# A nanobody against a DUF4325 domain-containing protein

The surface covered by the nanobody comprised two helices and the strand and loop between them, with exposed hydrophobic side chains flanked by charged ones. It belonged to the target, a DUF4325 domain-containing protein from Nitrosomonadales. Every structure and binding outcome reported here came from computation, not from experiment.

Target sequence: MFTYQIKIADSDLASRQAAALLCAQIERRVLAGEKVAIDLSAVFSISESYADELFGVLALRYGLEWLTDHVALHNLKPFVFRAIADAIRQRLSSRSPSTPDIALLAARKALKQRQSRNI

Starting nanobody: EVQLVESGGGLVRAGGSLRLSCAASLRILDLLLIKIGWFRQDPGKEREFVAAISWRKGKTSYPDSVKGRFTISKDNARNAVYLQMNNLKPEDTAVYYCAVKNVLSPDLDNPLYWGQGTQVTVSS

The two are predicted to dock like this:
Amino acid sequence: MFTYQIKIADSDLASRQAAALLCAQIERRVLAGEKVAIDLSAVFSISESYADELFGVLALRYGLEWLTDHVALHNLKPFVFRAIADAIRQRLSSRSPSTPDIALLAARKALKQRQSRNI
Amino acid sequence: EVQLVESGGGLVRAGGSLRLSCAASLRILDLLLIKIGWFRQDPGKEREFVAAISWRKGKTSYPDSVKGRFTISKDNARNAVYLQMNNLKPEDTAVYYCAVKNVLSPDLDNPLYWGQGTQVTVSS
């Protein structure tokens, strides 16, 4: 399987519009059968809104298993990791806040609208 | 802010056993998107991966050098990860470090956080 390489050149990630464009690019690559690797070595800061618009949205739409299967993050600094992880966790908590996942179970009972797994 | 505290190291005879513990701070557990692992290093040598466990799924991995002898496990209630080391050999002598990575990072050699290390010495 081909892995598409993305190197983030910006040191400060704050633009919601840039996050949305990158999110769409990742979606297109994965739908085309590729994986994506993102090099974050140049990134010193990321806003909550950027992390949410990119990583939060991907986690909400596709779940954590999809994200770990298709997207790899390289060379990230600890505080950048925390922001990304927080964005992912917040979106997954709104879908699957506990075990058992009450929201997920309700979706199954609404007949065959299974969107996610317990994360 | 993130704290990893290793314990359980010491001196043991070849063939013996030790159990290492790594206690993680509460803030680290809020992420739920982590792997915790053990690495070991002798002075002047490259750091060697020993074991990892994903926090959310509990998936484990080991290199061939320790597979079948070492077992990593977690305790969610105690916020801890353990490394059970059996049938120890002199070549297992090293400083053992607890380390944290995110689940999205494939690079086992570049953890985000390290503990201070605990010495394990195996005498013949």
């Amino acid at each position: 399987m081909f892995t598409y390489q993305i190197k983030i050149a910006d040191s400060d990630l704050a633009s919601r519009q840039a996050a949305a464009l990158l999110c769409a690019q990742i979606e297109r690559r994965v739908l085309a059968g590729e994986k994506v690797a993102i090099d974050l070595s140049a990134v010193f800061s990321i806003s909550e809104s950027y992390a949410d618009e990119l990583f939060g949205v991907l986690a909400l739409r596709y779940g954590l298993e999809w994200l770990t299967d298709h997207v790899a993050l390289h060379n990230l600094k600890p505080f950048v990791f925390r922001a990304i992880a927080d964005a992912i966790r917040q979106r997954l908590s709104s879908r699957s806040p506990s075990t058992p996942d009450i929201a997920l179970l309700a979706a199954r009972k609404a007949l065959k609208q299974r969107q996610s797994r317990n994360i | 802010e993130v704290q990893l505290v290793e314990s359980g190291g010491g001196l043991v005879r070849a063939g013996g056993s030790l159990r290492l513990s790594c206690a993680a701070s509460l803030r680290i557990l809020d992420l739920l998107l982590i792997k915790i692992g053990w690495f070991r290093q002798d002075p002047g040598k490259e750091r060697e991966f020993v074991a990892a466990i994903s926090w959310r799924k509990g998936k484990t991995s080991y290199p061939d050098s320790v597979k079948g002898r070492f077992t990593i496990s977690k305790d969610n209630a105690r916020n801890a990860v353990y490394l059970q080391m059996n049938n120890l050999k002199p070549e297992d002598t090293a400083v053992y470090y607890c380390a944290v990575k995110n689940v999205l990072s494939p690079d086992l050699d570049n953890p985000l956080y390290w503990g201070q290390g605990t010495q394990v010495t195996v005498s013949s």

Residues were numbered sequentially along each chain, without an antibody numbering scheme. At the outset, the binder's CDR1 lay against the target's Leu64, Phe81, Ala85 and Ile88, CDR2 met Glu65, and CDR3 stretched from Leu67 along the strand to Arg82. Each trial made one or more swaps in the parent sequence, the best binder so far, and was compared with it.

## The strand and the flanking charges

The first trial introduced Asp30His/Leu104Phe/Pro106Arg. Asp30 had grazed the target's Arg89, Leu104 had packed against Leu67, Thr68 and Leu73 with a backbone hydrogen bond to Leu73, and Pro106 had rested on Ala72 and His74. The variant was predicted to strengthen binding greatly and became the parent sequence. His30 packed on the target's Ala85 and Asp86 and hydrogen-bonded to the latter. Phe104 kept the leucine's contacts and added Ala72 and Ile88, while Arg106 retained only His74. Removing a negative charge near target Asp86 and filling more hydrophobic surface were both plausible, inseparable contributions.

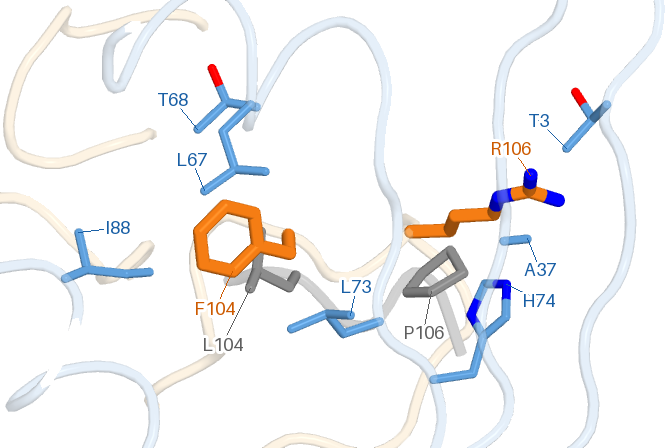
Leu104Phe and Pro106Arg beside target Leu67, Thr68, Leu73, His74 and Ile88, with old side chains gray, new ones orange and target residues blue. Each close-up shows one of several predicted models, with close polar atoms joined by dashes; the text goes by what most predictions agree on, which may be fewer bonds.

Arg56Lys/Asn102Tyr/Ser105Asp altered a salt bridge to the target's Glu65, a contact with Phe81 and a marginal one with Leu73, respectively. This combination scored far below the parent sequence. It yielded no reliable binding geometry, so its contacts could not be read. A shorter reach at position 56, bulk at 102 or the new charge at 105 might each have been responsible.

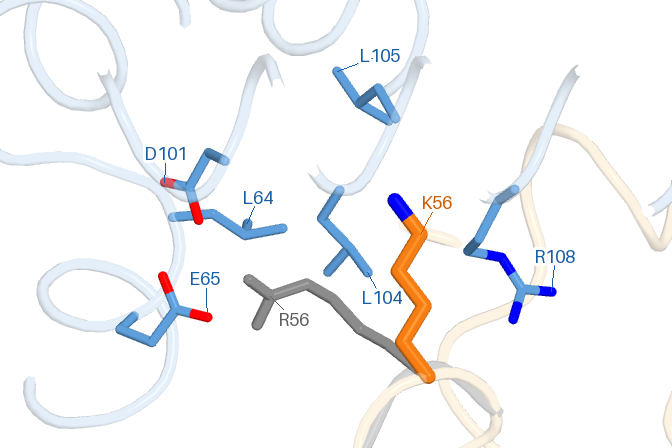
Arg56Lys near target Leu64 and Glu65, with the variant superposed on the parent pose.

In Leu32Phe/Lys57Leu, the original leucine had scarcely reached target Leu64, whereas the lysine had packed against Glu65 and formed a salt bridge with it. The pair was expected to reduce affinity. Phe32 found the target's Arg89, but Leu57 only brushed Thr68. Binder Arg56 also lost its bridge to Glu65 and Tyr113 left Pro78. A new bridge from binder Lys59 to target Asp69 apparently did not compensate for leaving Glu65 unpaired.

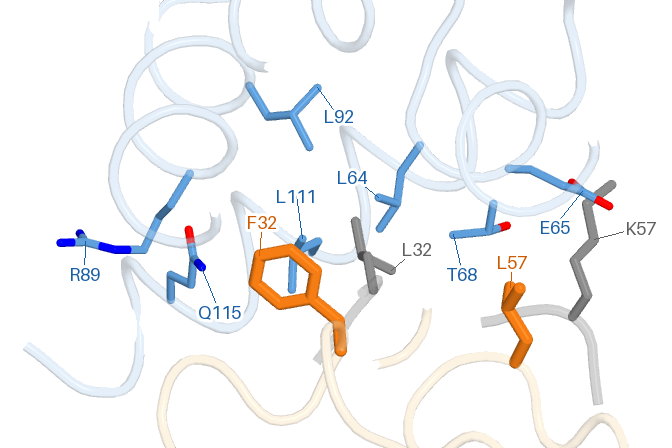
Leu32Phe and Lys57Leu with target Leu64, Glu65, Thr68 and Arg89.

Lys57Arg/Pro111Val revisited the lysine paired with target Glu65, along with a proline that had no stable target contact. Binding was again predicted to weaken. Arg57 preserved both packing and salt bridge, and Val111 stayed clear of the target, leaving the loss unexplained by contacts. Replacing the proline may have loosened CDR3.

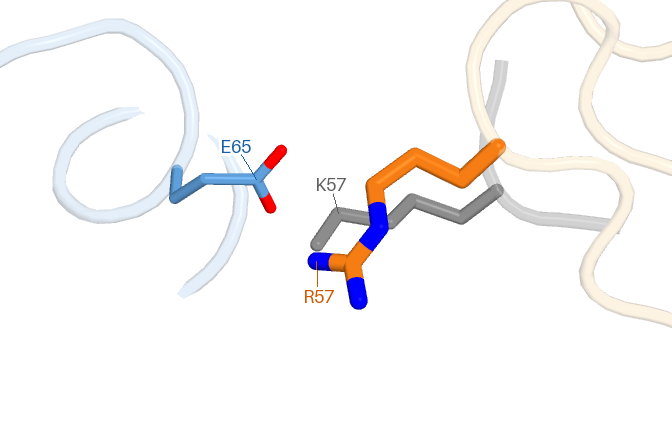
Lys57Arg beside target Glu65.

## Around the target's Phe81

Ile34Val removed a single carbon from a CDR1 side chain that packed on target Phe81. A large reduction in affinity was expected. Val34 still touched Phe81, so the contacts offered no clear cause. Because this swap stood alone, it suggested that the exact fit of isoleucine mattered, either against the ring or within the nanobody.

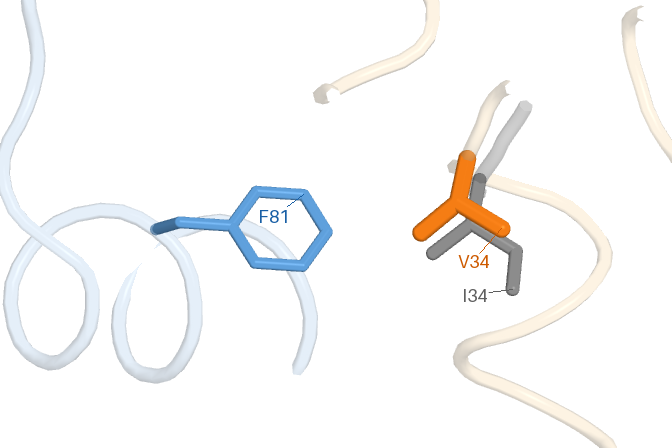
Ile34Val beside target Phe81.

The next trial, Ile28Pro/Asn102Ser, changed an isoleucine without a persistent target contact and an asparagine lying against target Phe81. It scored far above the parent sequence and replaced it. Pro28 packed on the target's Arg82 and Ser102 remained on Phe81, although binder Phe104 lost Ala72. Proline may have stiffened CDR1, and serine may have fitted more easily beside the ring, but neither was tested alone.

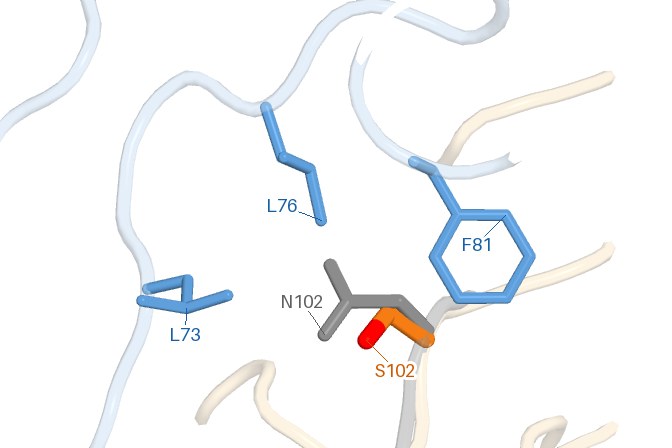
Asn102Ser with target Leu73, Leu76 and Phe81.

## From the first helix to His74

Before Arg56Tyr/Phe104Tyr/Leu112Val, the arginine had paired with target Glu65, the phenylalanine had covered Leu67, Thr68, Leu73 and Ile88, and the leucine had packed on Leu76 and Phe81. Together the swaps were predicted to weaken binding severely. No dependable pose emerged. They had removed a positive charge, added a hydroxyl at a largely hydrophobic site and shortened a packing side chain, any of which could have been costly.

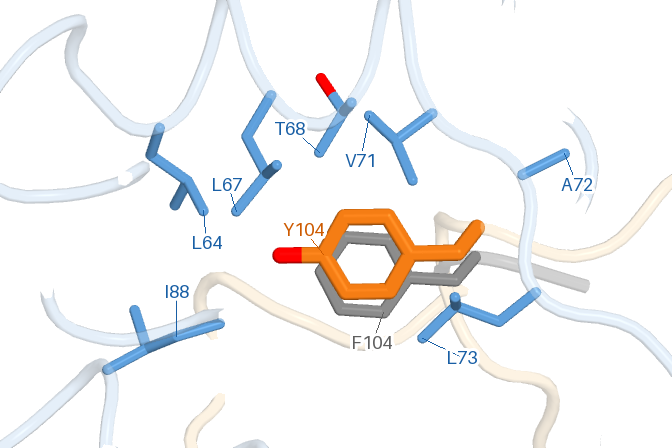
Phe104Tyr among target Leu67, Thr68, Leu73 and Ile88.

Val103Ile/Asp109Asn/Tyr113Met lay entirely in CDR3. Val103 had touched target Thr68, Asp109 had by then packed against and hydrogen-bonded to His74, and Tyr113 had rested on Pro78. The variant scored below the parent sequence. Ile103 added the target's Leu64, as did binder Arg56, but neither Asn109 nor Met113 held a lasting contact. The losses at His74 and Pro78 probably outweighed the extra packing.

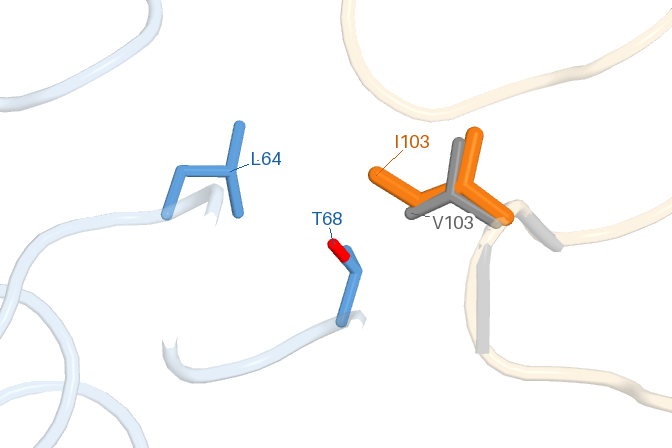
Val103Ile beside target Leu64 and Thr68.

Arg106Gly deleted a side chain that had packed on target Ala72 and His74. Predicted affinity was essentially unchanged, and the parent sequence was kept. Gly106 barely reached His74, which implied that the arginine's packing had contributed little net benefit.

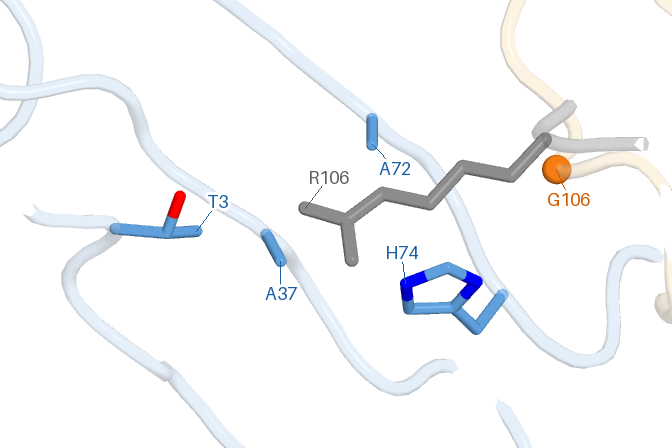
Arg106Gly near target Ala72 and His74.

## The second helix and the CDR3 loop

Leu29Phe enlarged a CDR1 residue that had only skimmed target Phe81. The swap was expected to enhance affinity and was carried forward. The pose shifted, and Phe29 packed on the target's Ile88 and Arg89. Binder His30 exchanged packing on Arg89 for Arg82, Phe104 released Ile88, and Arg106 gained a hydrogen bond to the Thr68 backbone. The ring probably suited the nonpolar surface formed by target Ile88 and the stem of Arg89, though the repositioning may also have helped.

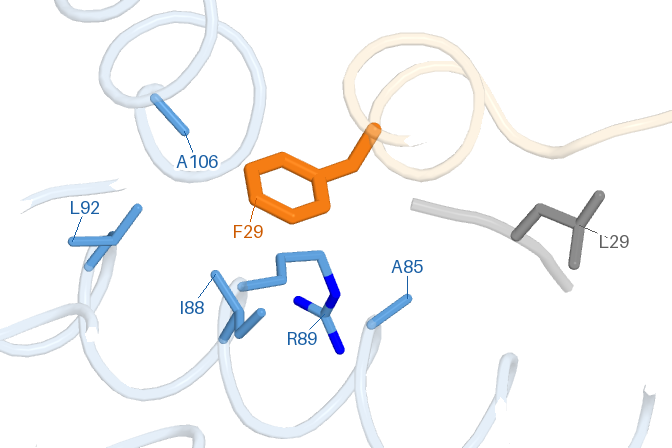
Leu29Phe near target Ala85, Ile88 and Arg89, with the old binder superposed on the new pose.

Asn110Glu placed a charge at a position with no regular target contact. It scored about level with the parent sequence and was not retained. Glu110 likewise remained off the target, probably explaining the indifference, although binder His30 picked up target Phe81.

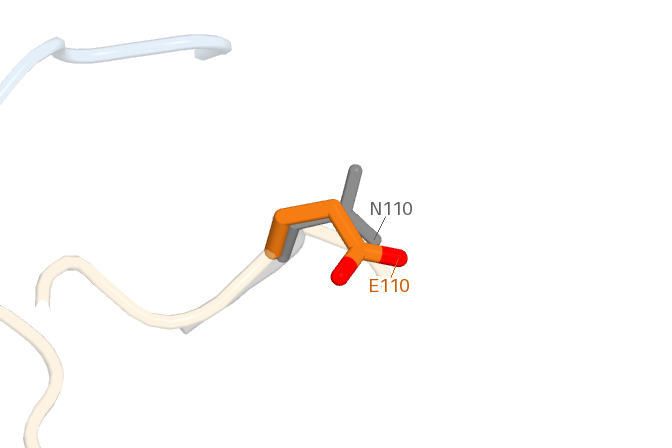
Asn110Glu, with no target residue near enough to be drawn.

Phe104Tyr/Asp109Tyr replaced the ring on target Leu67, Thr68 and Leu73 and the aspartate bonded to His74. Weaker binding was predicted. In a shifted pose, Tyr104 kept the packing and the backbone bond, but Tyr109 had no steady partner. New hydrogen bonds from binder Asp107 to target His74, and between the backbones of binder Arg106 and target Leu73, did not rescue the variant, nor did His30 reaching Phe81. Losing Asp109 was a plausible cause, although the added hydroxyl at 104 could not be excluded.

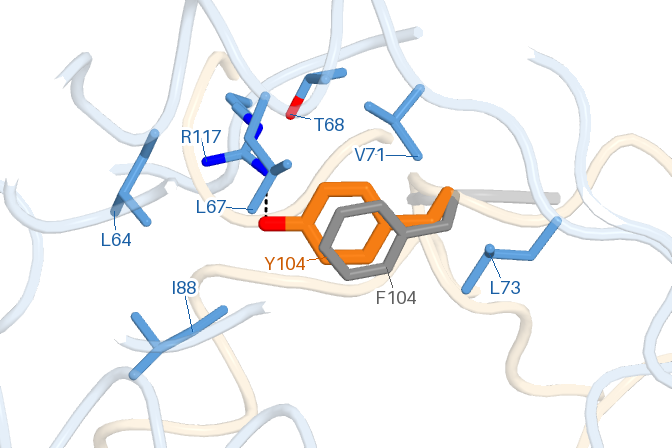
Phe104Tyr with target Leu67, Thr68, Leu73 and Ile88.

## Across both helices

Arg56Lys/Ser102Arg/Asp109Asn altered the binder's contacts with target Glu65, Phe81 and His74, respectively. The expected loss of affinity was large, and the complex could not be modelled with confidence. Every variant lacking Arg56 had behaved this way, as had both with a bulky residue at 102, but accompanying swaps prevented firm attribution.

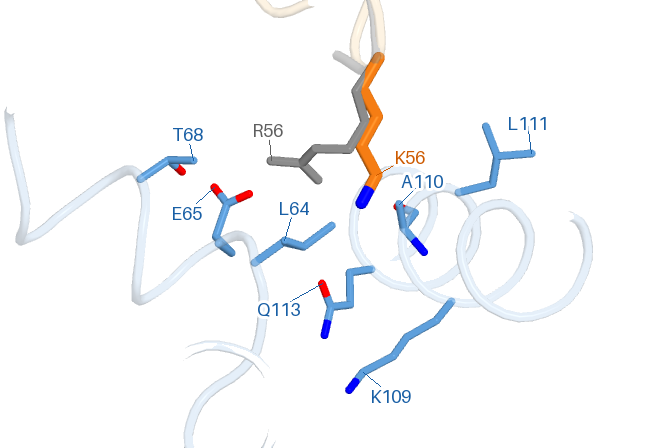
Arg56Lys near target Leu64, Glu65 and Thr68, with the variant superposed on the parent pose.

Ahead of His30Gln/Ile34Tyr/Tyr113Phe, the histidine had packed on target Arg82 and Ala85 and hydrogen-bonded to Asp86, while the isoleucine had touched Phe81 and the tyrosine Pro78. This variant scored far below the parent sequence. Gln30 disengaged, whereas Tyr34 and Phe113 kept their partners. As the pose moved, binder Phe29 lost target Ile88 and Leu33 lost Phe81, and Phe104 took up both. Loss of the Asp86 bond and a poorer fit at position 34 may have unseated CDR1.

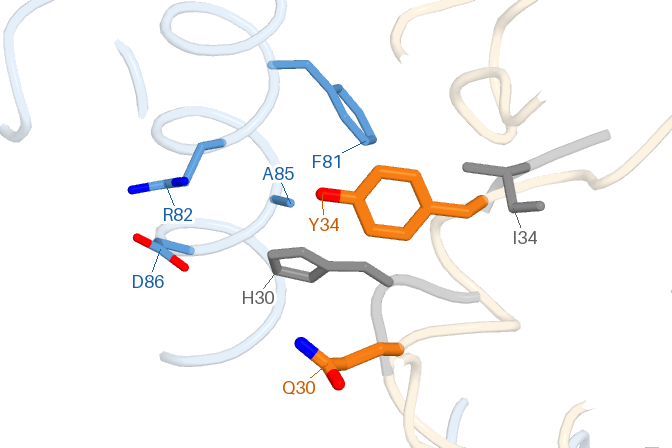
His30Gln and Ile34Tyr with target Phe81, Arg82, Ala85 and Asp86.

Leu33Ser/Arg106Ile/Tyr113Glu replaced a leucine spanning target Leu64, Phe81 and Ala85, an arginine contacting the Thr68 backbone, Ala72 and His74, and the tyrosine on Pro78. The swaps were predicted to weaken binding sharply. Ser33 and Glu113 made only glancing contacts, and Ile106 kept just His74. The pose shifted, with binder Phe104 gaining target Ile88, but Phe29 leaving Ile88 and Arg89 and His30 leaving Arg82. Since glycine had been tolerated at 106 in an earlier parent sequence, the polar replacements at 33 and 113 were the likelier causes.

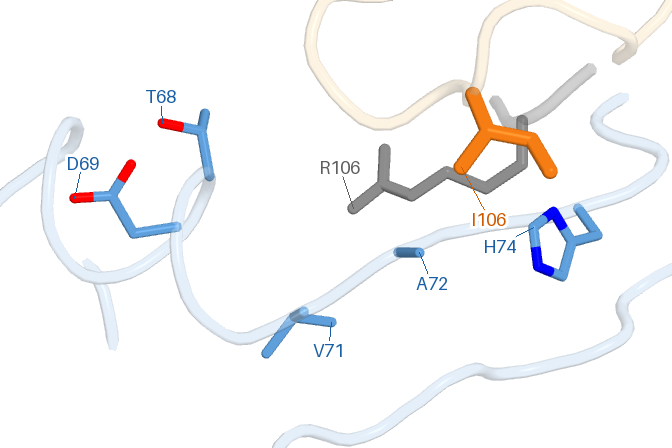
Arg106Ile near target Thr68, Ala72 and His74.

## What the target wanted from a binder

The best design carried Ile28Pro/Leu29Phe/Asp30His/Asn102Ser/Leu104Phe/Pro106Arg. It scored far above the starting nanobody, and its interface was predicted with confidence.

Final nanobody: EVQLVESGGGLVRAGGSLRLSCAASLRPFHLLLIKIGWFRQDPGKEREFVAAISWRKGKTSYPDSVKGRFTISKDNARNAVYLQMNNLKPEDTAVYYCAVKSVFSRDLDNPLYWGQGTQVTVSS

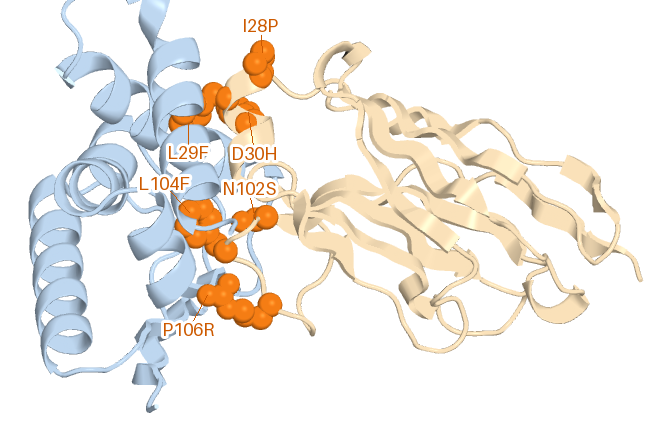
The final complex, with the target pale blue, the binder pale orange and side chains differing from the start as orange spheres.

The predictions favored close hydrophobic packing across both target helices: binder Phe29 on Ile88 and Arg89, Leu33 on Leu64, Phe81 and Ala85, Ile34 on Phe81, and Phe104 on Leu67, Thr68 and Leu73, with its backbone bonded to the strand. Binder Leu112 and Tyr113 covered the region around target Pro78. A small residue at 102 and proline at 28 were favored as a pair.

Around this core, the models preferred complementary polar groups: binder Arg56 and Lys57 for target Glu65, His30 for Asp86, and Asp109 for His74. Binder positions 106 and 110 tolerated glycine and glutamate, respectively.

The clearest change to avoid was shortening Ile34 to valine. On the weaker evidence of combined swaps, the predictions also disfavored replacing Arg56, Lys57, His30 or Asp109, adding bulk at 102, using tyrosine at 104, and putting serine at 33 or glutamate at 113.